The target was a bacterial MazG-like protein: MNETPAHYEKAGLIEADERALQVRAQYEQIEQRVLGRTWTLPELALGFTNDAAYVGRLVLAAESTWGIDGDVDAELRHKLAECLWWVFVLADRLDVDMPEAYEATMDRIGDGLQRTLEGMPKS

The starting binder was a nanobody, numbered sequentially along its chain: EVQLVESGGGLVQAGGSLRLSCVASGIISSANIMAWYRQPPGNERDWVATIDQFITRYADSVKGRFTVSRDNAKNTLYLQMNSLEPEDTATYYCWDVINNIWGQGTLVTVSS

Co-folded model of the target and the binder:
Amino acid sequence: MNETPAHYEKAGLIEADERALQVRAQYEQIEQRVLGRTWTLPELALGFTNDAAYVGRLVLAAESTWGIDGDVDAELRHKLAECLWWVFVLADRLDVDMPEAYEATMDRIGDGLQRTLEGMPKS
Amino acid sequence: EVQLVESGGGLVQAGGSLRLSCVASGIISSANIMAWYRQPPGNERDWVATIDQFITRYADSVKGRFTVSRDNAKNTLYLQMNSLEPEDTATYYCWDVINNIWGQGTLVTVSS
Repeated sequence: MNETPAHYEKAGLIEADERALQVRAQYEQIEQRVLGRTWTLPELALGFTNDAAYVGRLVLAAESTWGIDGDVDAELRHKLAECLWWVFVLADRLDVDMPEAYEATMDRIGDGLQRTLEGMPKS
Repeated sequence: EVQLVESGGGLVQAGGSLRLSCVASGIISSANIMAWYRQPPGNERDWVATIDQFITRYADSVKGRFTVSRDNAKNTLYLQMNSLEPEDTATYYCWDVINNIWGQGTLVTVSS
């Protein structure tokens, strides 16, 4: 990587957002052709919820001695990527600038946690 | 990689029923779209039914007789075929629309 960390991080999140929406546009073309309509916002929200729950089940399988044989790690990588995709798709439909919202939210939470750590009782 | 294996085909008399299964061996997204097609002897593949999480559609020729369903826990797509007619004789294929992957097919023969 020859980019500075700051430029890399911003370009990476913005590029991920754009790529996720390009993939969503491909889904919509197929949905229109084979289903007669595209998914609604509530349907997209439920799709996200289902995949997020599936990540939870895969985590349990990965940590269990009774896990099913298979490539749980590959499934986890795939499902985590899809969850990120869902977030960008939902944000777009809700008119949220996700790269901006993420940075602002992390700054706010990080600052608050730092103040708590500095002010904690010593025992 | 997703692979699809159909099963449940066979010989049945007109008026009978069969249930076809399509087992997927890979990751299936909540956004995925699955379909059944059939190819009558000497003809092109014809659309039968399409299903995703929220929407199900059927060809006019099978409405009311065929039902498509999914069991996500088993990664399995089903086609319940009732009131079968000789014109339903075909090789039935499942199609993973998003990944553009077809199964190898299962033969259904309906005798009069």

All structures and binding effects described here were predicted, and none was measured.

The first candidate made the edit T50P in CDR2, where the binder's Thr50 rested against target Leu35. With this edit, the binder was predicted to bind better. Pro50 touched both Val34 and Leu35 of the target. Binder Arg57 gained a hydrogen bond to the Val34 backbone, while binder Ile33 left that valine. The nonpolar proline ring probably suited this hydrophobic helix end better than a hydroxyl did. This candidate became the template, the design on which further edits were made.

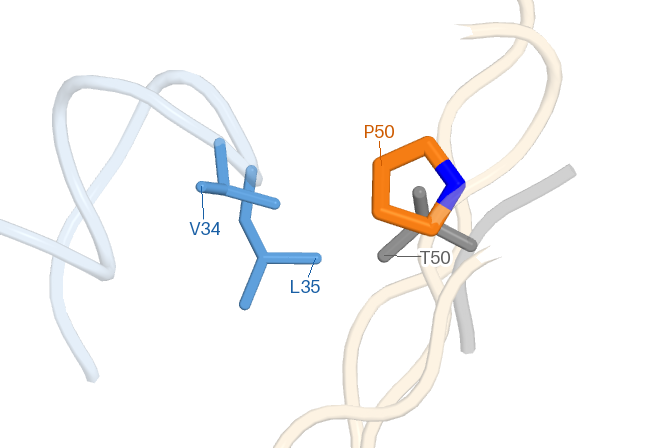
T50P beside target Val34 and Leu35, with the old side chain gray, the new one orange and target residues blue. Here and below, any dashes link polar atoms that lie close in one sampled model; a bond that most other predictions lack is treated as absent in the text.

I33F and D52N came together. In CDR1, Ile33 had touched target Ile30, Glu31 and Leu35; in CDR2, Asp52 had lain against target Leu35 and Trp39, hydrogen bonding to the latter. The pair was flagged for lower predicted affinity and dropped. No reliable pose emerged, so neither the added bulk nor the lost charge could be blamed.

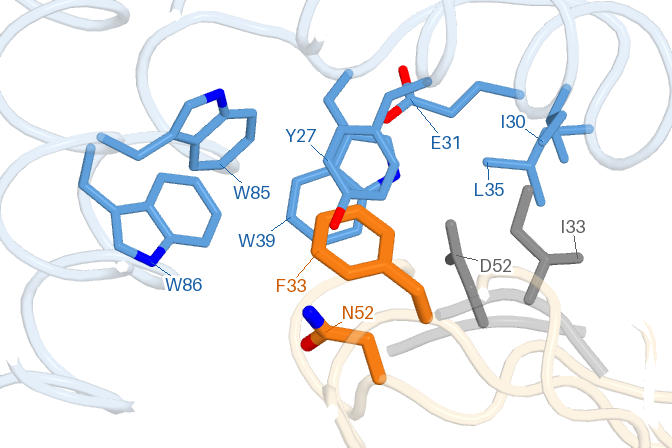
I33F and D52N among target residues including Ile30, Glu31, Leu35 and Trp39.

F54Y and R57E both altered CDR2. Binder Phe54 had sat against target Trp39, Glu43 and Leu46, while binder Arg57 bonded to the target's Val34 backbone and leaned on Leu35. Checked in silico, the pair looked like a large downgrade. The binder could not be placed with confidence. Glutamate cannot donate arginine's hydrogen bond, which may have contributed.

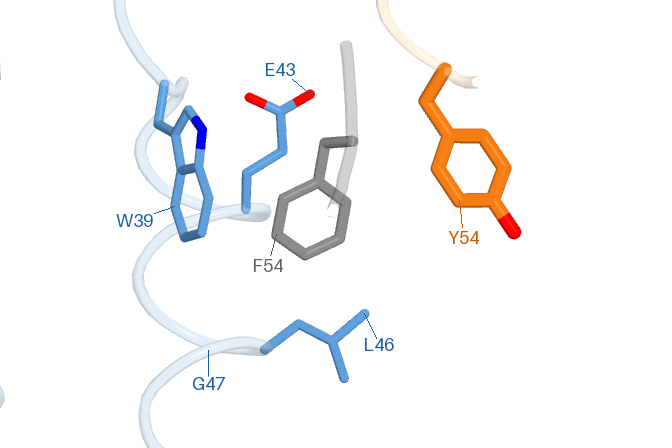
F54Y laid onto the template's pose, near target Trp39, Glu43, Leu46 and Gly47.

S29V and A31M changed CDR1, where Ser29 had hydrogen bonded to target Glu82 and Ala31 had touched target Tyr27. Affinity was estimated to be higher than the template's, and both edits were kept. Met31 reached target Asn50 and Tyr54, and binder Ile28 also met that tyrosine. Val29 had no stable partner, and binder Ile27, Ser30 and Ile33 lost contact with target His78, Asp51 and Glu31, respectively. Methionine's reach may have outweighed these losses, though neither edit was tried alone.

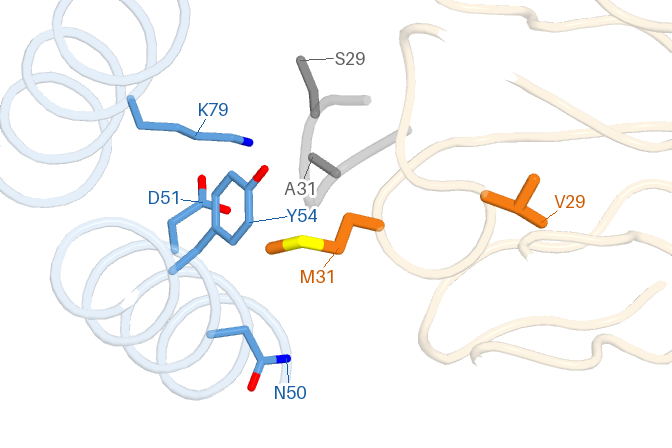
A31M and S29V near target Asn50, Asp51, Tyr54 and Lys79, with the old binder laid onto the new pose.

M31V, F54Y, R57Y and I98W spanned all three binder loops. Met31 had touched target Asn50 and Tyr54, Phe54 the target's Trp39, Glu43 and Leu46 patch, and Ile98 target Tyr27. Binder Arg57 had bonded to the backbone of target Arg33 and Val34. Relative to the template, modelled affinity decreased sharply. With no dependable pose, the loss could not be traced to any one edit.

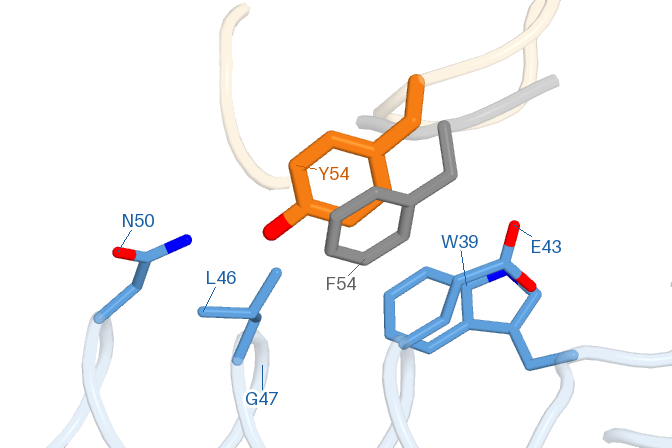
F54Y overlaid on the template's pose, with target Trp39, Glu43, Leu46, Gly47 and Asn50.

F54Y was next paired with I55A. Binder Phe54 had covered the same patch, and its neighbour Ile55 had lain against target Leu35 and Arg37. This candidate was predicted to lose affinity. The new tyrosine kept the ring's contacts and added hydrogen bonds to the backbone of target Glu43 and Gly47, while binder Asp52 gained a salt bridge to target Arg37. Ala55, however, only grazed Arg37. The polar gains apparently did not repay the lost packing or the cost of taking a hydroxyl out of water.

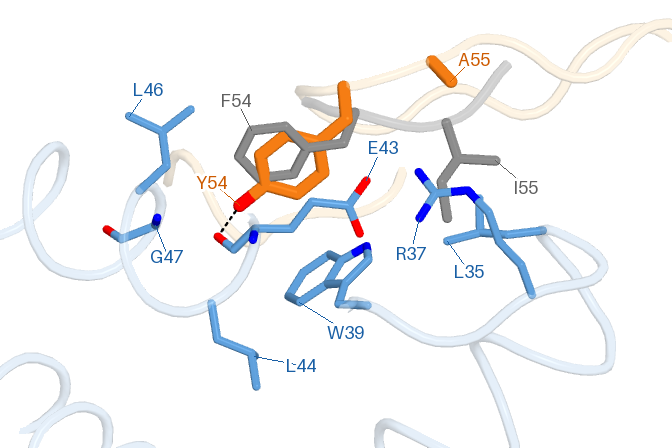
F54Y and I55A with target residues including Leu35, Arg37, Trp39, Glu43 and Gly47.

I33T and R57K replaced two binder residues that touched target Leu35, the arginine also bonding to the target backbone at Arg33 and Val34. With these edits, the binder was expected to bind far worse. Its placement was uncertain. Threonine offers less hydrophobic surface than isoleucine, and lysine keeps arginine's charge without its broad array of hydrogen bond donors, so either could have mattered.

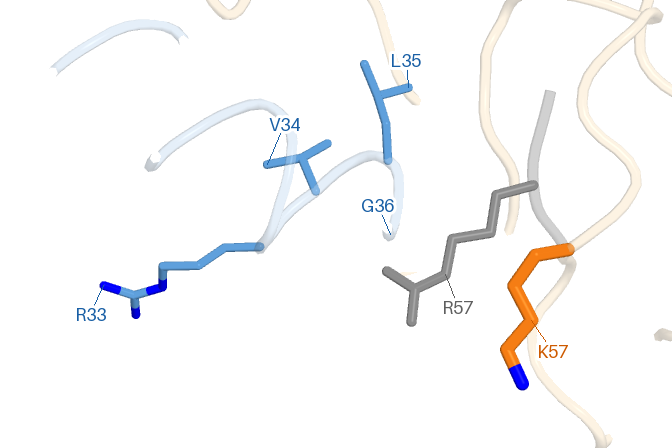
R57K laid onto the template's pose, beside target Arg33, Val34, Leu35 and Gly36.

F54M and R57G exchanged the binder's ring on target Trp39, Glu43 and Leu46 for a flexible chain and removed the side chain bonded to target Arg33 and Val34. The prediction flagged a steep fall in affinity. No trustworthy complex was obtained, plausibly because two anchoring points had changed at once.

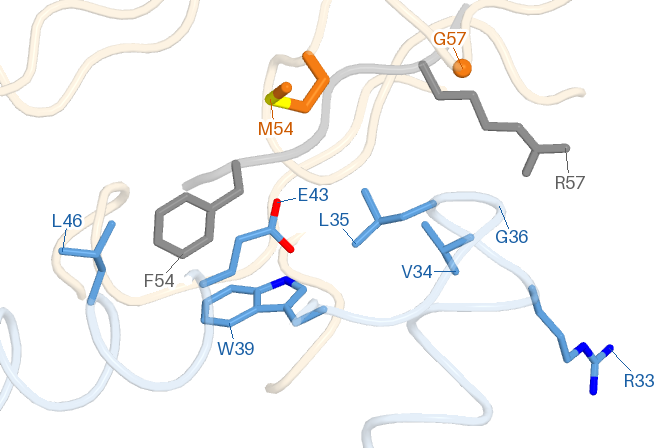
F54M and R57G overlaid on the template's pose, with target residues including Arg33, Val34, Trp39 and Leu46.

Another candidate combined M31Y, P50M, I51L and F54Y. Binder Met31 had met target Asn50 and Tyr54, Pro50 had touched target Val34, Ile51 had skimmed target Leu35, and Phe54 had occupied its usual patch. In silico, the set looked like a major downgrade. It gave no reliable pose, so contacts could not explain the result.

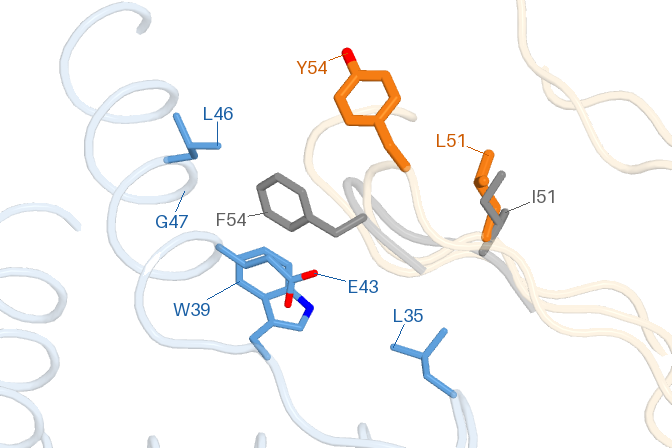
F54Y and I51L laid onto the template's pose, near target Leu35, Trp39, Glu43, Leu46 and Gly47.

I28T and I33V shortened two CDR1 isoleucines, which had touched target Tyr54 and Leu35, respectively. Estimated affinity was lower than the template's. Val33 still reached Leu35, but Thr28 left the tyrosine and only brushed target His78 and Lys79. A smaller hydrophobic contact surface was the likely cost.

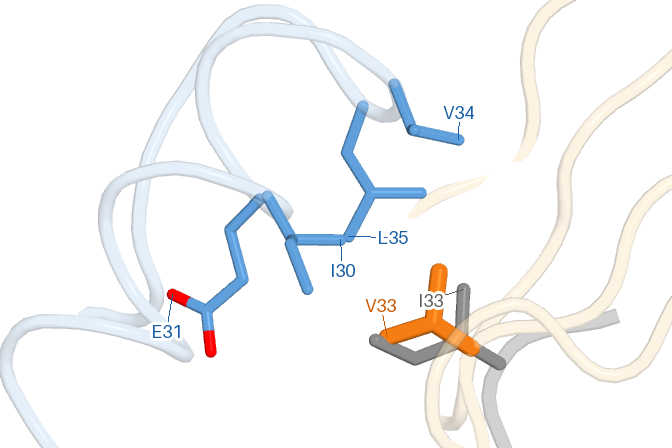
I33V beside target Ile30, Glu31, Val34 and Leu35.

I33L and I55L changed side-chain branching without changing size. Both binder isoleucines had touched target Leu35, and Ile55 also target Arg37. Computed affinity decreased greatly against the template, which still carried only T50P, S29V and A31M. Leu33 stayed on Leu35, but Leu55 kept only Arg37. The binder shifted, parting its Ile28 from target Tyr54 and its Met31 from target Asn50. Shape near Leu35 therefore seemed to influence how the whole binder sat.

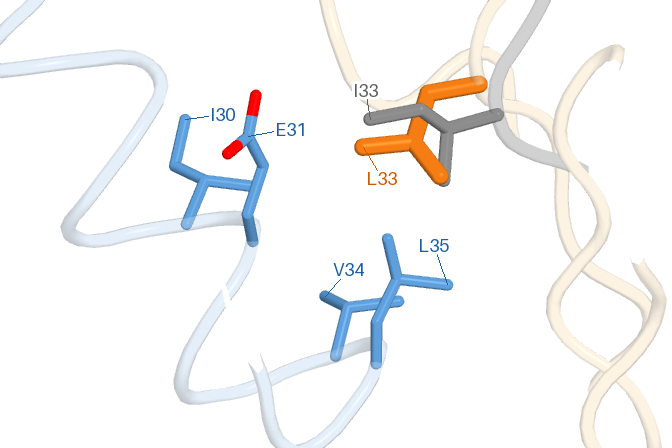
I33L beside target Ile30, Glu31, Val34 and Leu35.

I27R, V29S and S30Y replaced CDR1 residues that had no lasting target contact, and I55T replaced the isoleucine against target Leu35 and Arg37. The candidate was predicted to gain affinity and became the template. In a shifted pose, Arg27 hydrogen bonded to target Asn50 and lay against target Tyr54, although near the like charge of target Lys79. Ser29 bonded to that lysine, Tyr30 met target Leu46 and Asn50, and Thr55 bonded to target Arg37. Binder Met31 traded Asn50 for target Trp39, Gly47 and Trp86, while binder Ile28 and Asp52 stopped packing against target Tyr54 and Trp39, respectively. Fuller use of CDR1 probably helped, but no single edit could be credited.

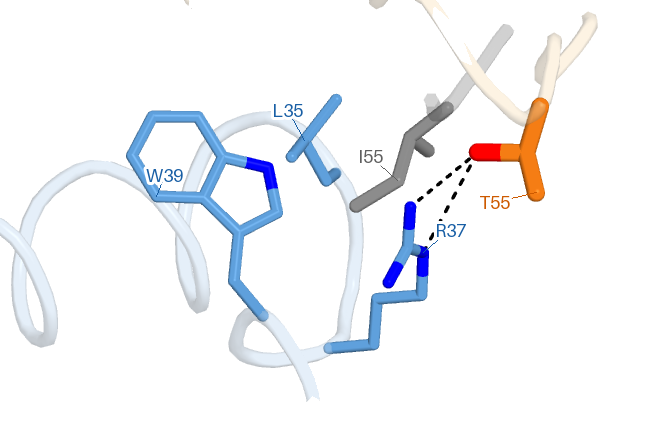
I55T with target Leu35, Arg37 and Trp39.

P50W put a bulky aromatic group where binder Pro50 had touched target Val34. With this edit, the binder was predicted to bind much worse. Trp50 still met Val34, but binder Val97 lost its contact there, and binder Asp52 lost its salt bridge to target Arg37. The indole was probably too large to fit without disturbing its neighbours.

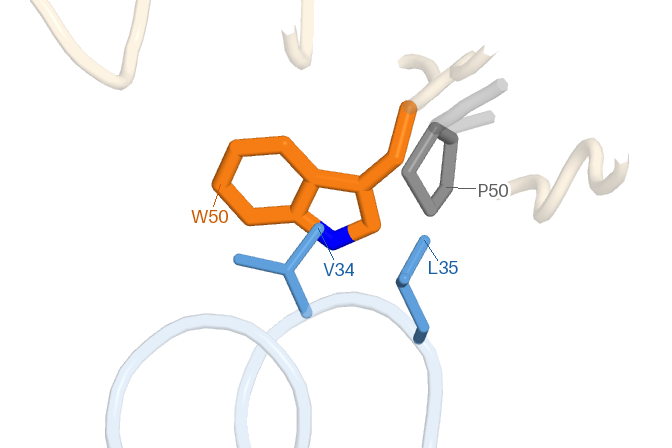
P50W beside target Val34 and Leu35.

F54Y was then made alone, at a point when binder Phe54 touched target Glu43 and Leu46. Predicted affinity was flagged as down. The tyrosine kept both contacts and formed no hydrogen bond to the target. Its hydroxyl may have cost more to remove from water than it returned, consistent with the losses of all earlier candidates containing this edit.

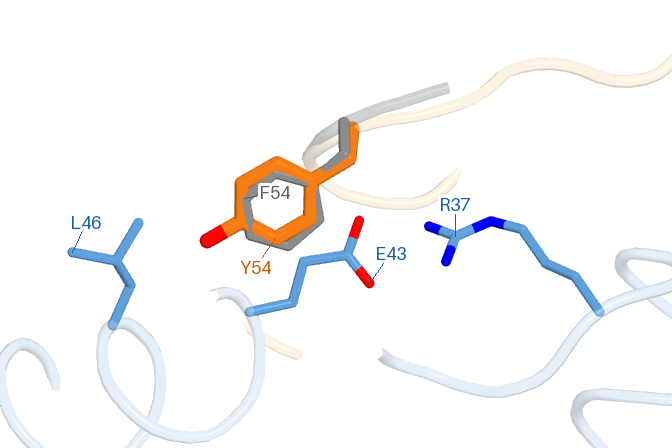
F54Y near target Arg37, Glu43 and Leu46.

R57F replaced the binder arginine that bonded to the target's Val34 backbone and leaned on Leu35. Checked in silico, it looked like a severe downgrade. Phe57 preserved the packing but could not make the hydrogen bond. Contacts rearranged elsewhere: binder Asp52 and Phe54 settled against target Trp39 as binder Ile33 left it, Met31 exchanged target Gly47 for Tyr27, and Ser29 released target Lys79. This suggested that hydrophobic contact could not stand in for arginine's hold on the backbone.

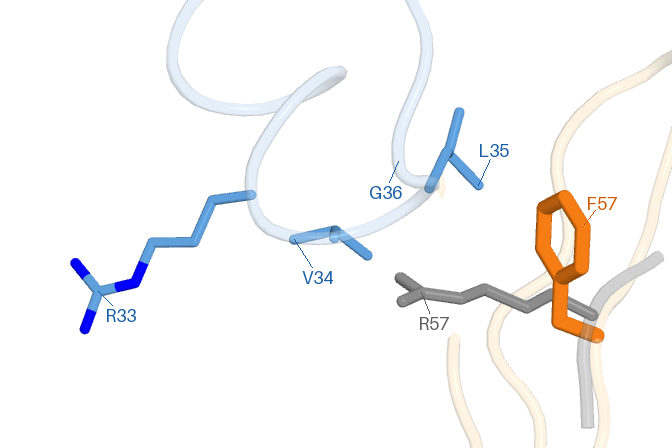
R57F with target Arg33, Val34, Leu35 and Gly36.

S29A and T56P changed binder Ser29, which had hydrogen bonded to target Lys79, and Thr56 in CDR2, which had no consistent partner. Affinity was estimated to exceed the template's, and both edits were kept. Ala29 only grazed Lys79, and Pro56 made no stable contact. Binder Phe54 regained target Trp39, while Thr55 lost its bond to target Arg37. These contacts did not clearly explain the gain; proline may have stiffened CDR2 in a favorable shape.

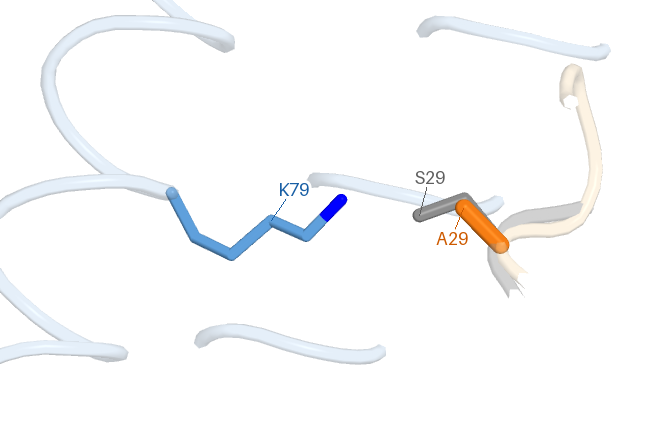
S29A beside target Lys79.

P50V, F54E, T55V and R57K all fell in the binder's CDR2. Pro50 had touched target Val34, Phe54 had covered target Trp39, Glu43 and Leu46, Thr55 had brushed target Arg37, and Arg57 had bonded to the backbone of target Arg33 and Val34. Modelled affinity decreased steeply from the template's, and no convincing pose emerged. Placing a glutamate near target Glu43 and losing the arginine were both plausible causes.

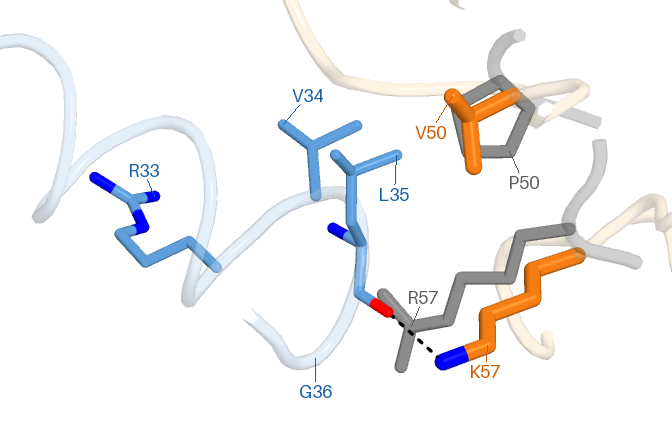
R57K and P50V near target Arg33, Val34, Leu35 and Gly36.

The best design carried I27R, S29A, S30Y, A31M, T50P, I55T and T56P, and was predicted to bind far better than the start: EVQLVESGGGLVQAGGSLRLSCVASGRIAYMNIMAWYRQPPGNERDWVAPIDQFTPRYADSVKGRFTVSRDNAKNTLYLQMNSLEPEDTATYYCWDVINNIWGQGTLVTVSS

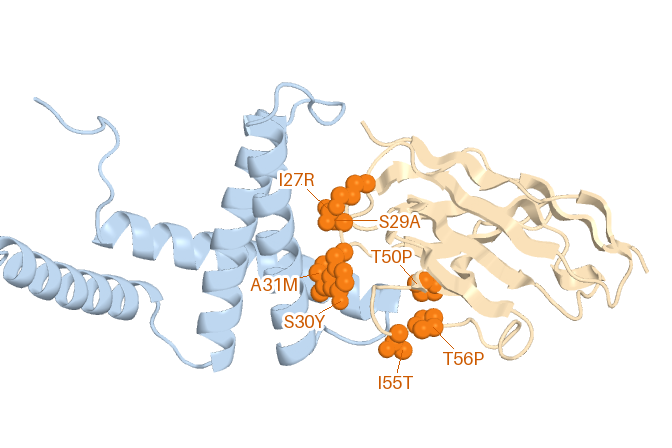
The whole final complex, with the target pale blue, the binder pale orange and side chains that differ from the start as orange spheres.

The predictions favored a binder that gripped the target's helix end at Arg33, Val34 and Leu35. Binder Arg57 supplied hydrogen bonds to the backbone there, and every candidate that replaced it fared far worse, although only phenylalanine was tried alone. Compact Pro50 and Val97 covered target Val34, and Ile33 lay against target Leu35 and Trp39. Binder Asp52 offered a carboxylate to target Arg37 and Trp39, while position 54 did best with a plain phenyl ring against target Trp39, Glu43 and Leu46. Hydrophobic Ile98 in CDR3 met target Tyr27.

In CDR1, the predictions favored side chains with reach: flexible Met31 against target Trp39, Gly47 and Trp86, aromatic Tyr30 along target Leu46, Gly47 and Asn50, and Arg27 on target Tyr54, despite the nearby positive charges of the target's own Arg57 and Lys79. These residues, like binder Pro56, arrived with other edits, so their separate worth remained uncertain. The changes to avoid in the binder were tryptophan at 50, tyrosine at 54 and loss of the arginine at 57, along with, less certainly, replacement of Ile33, which was tried only in combinations.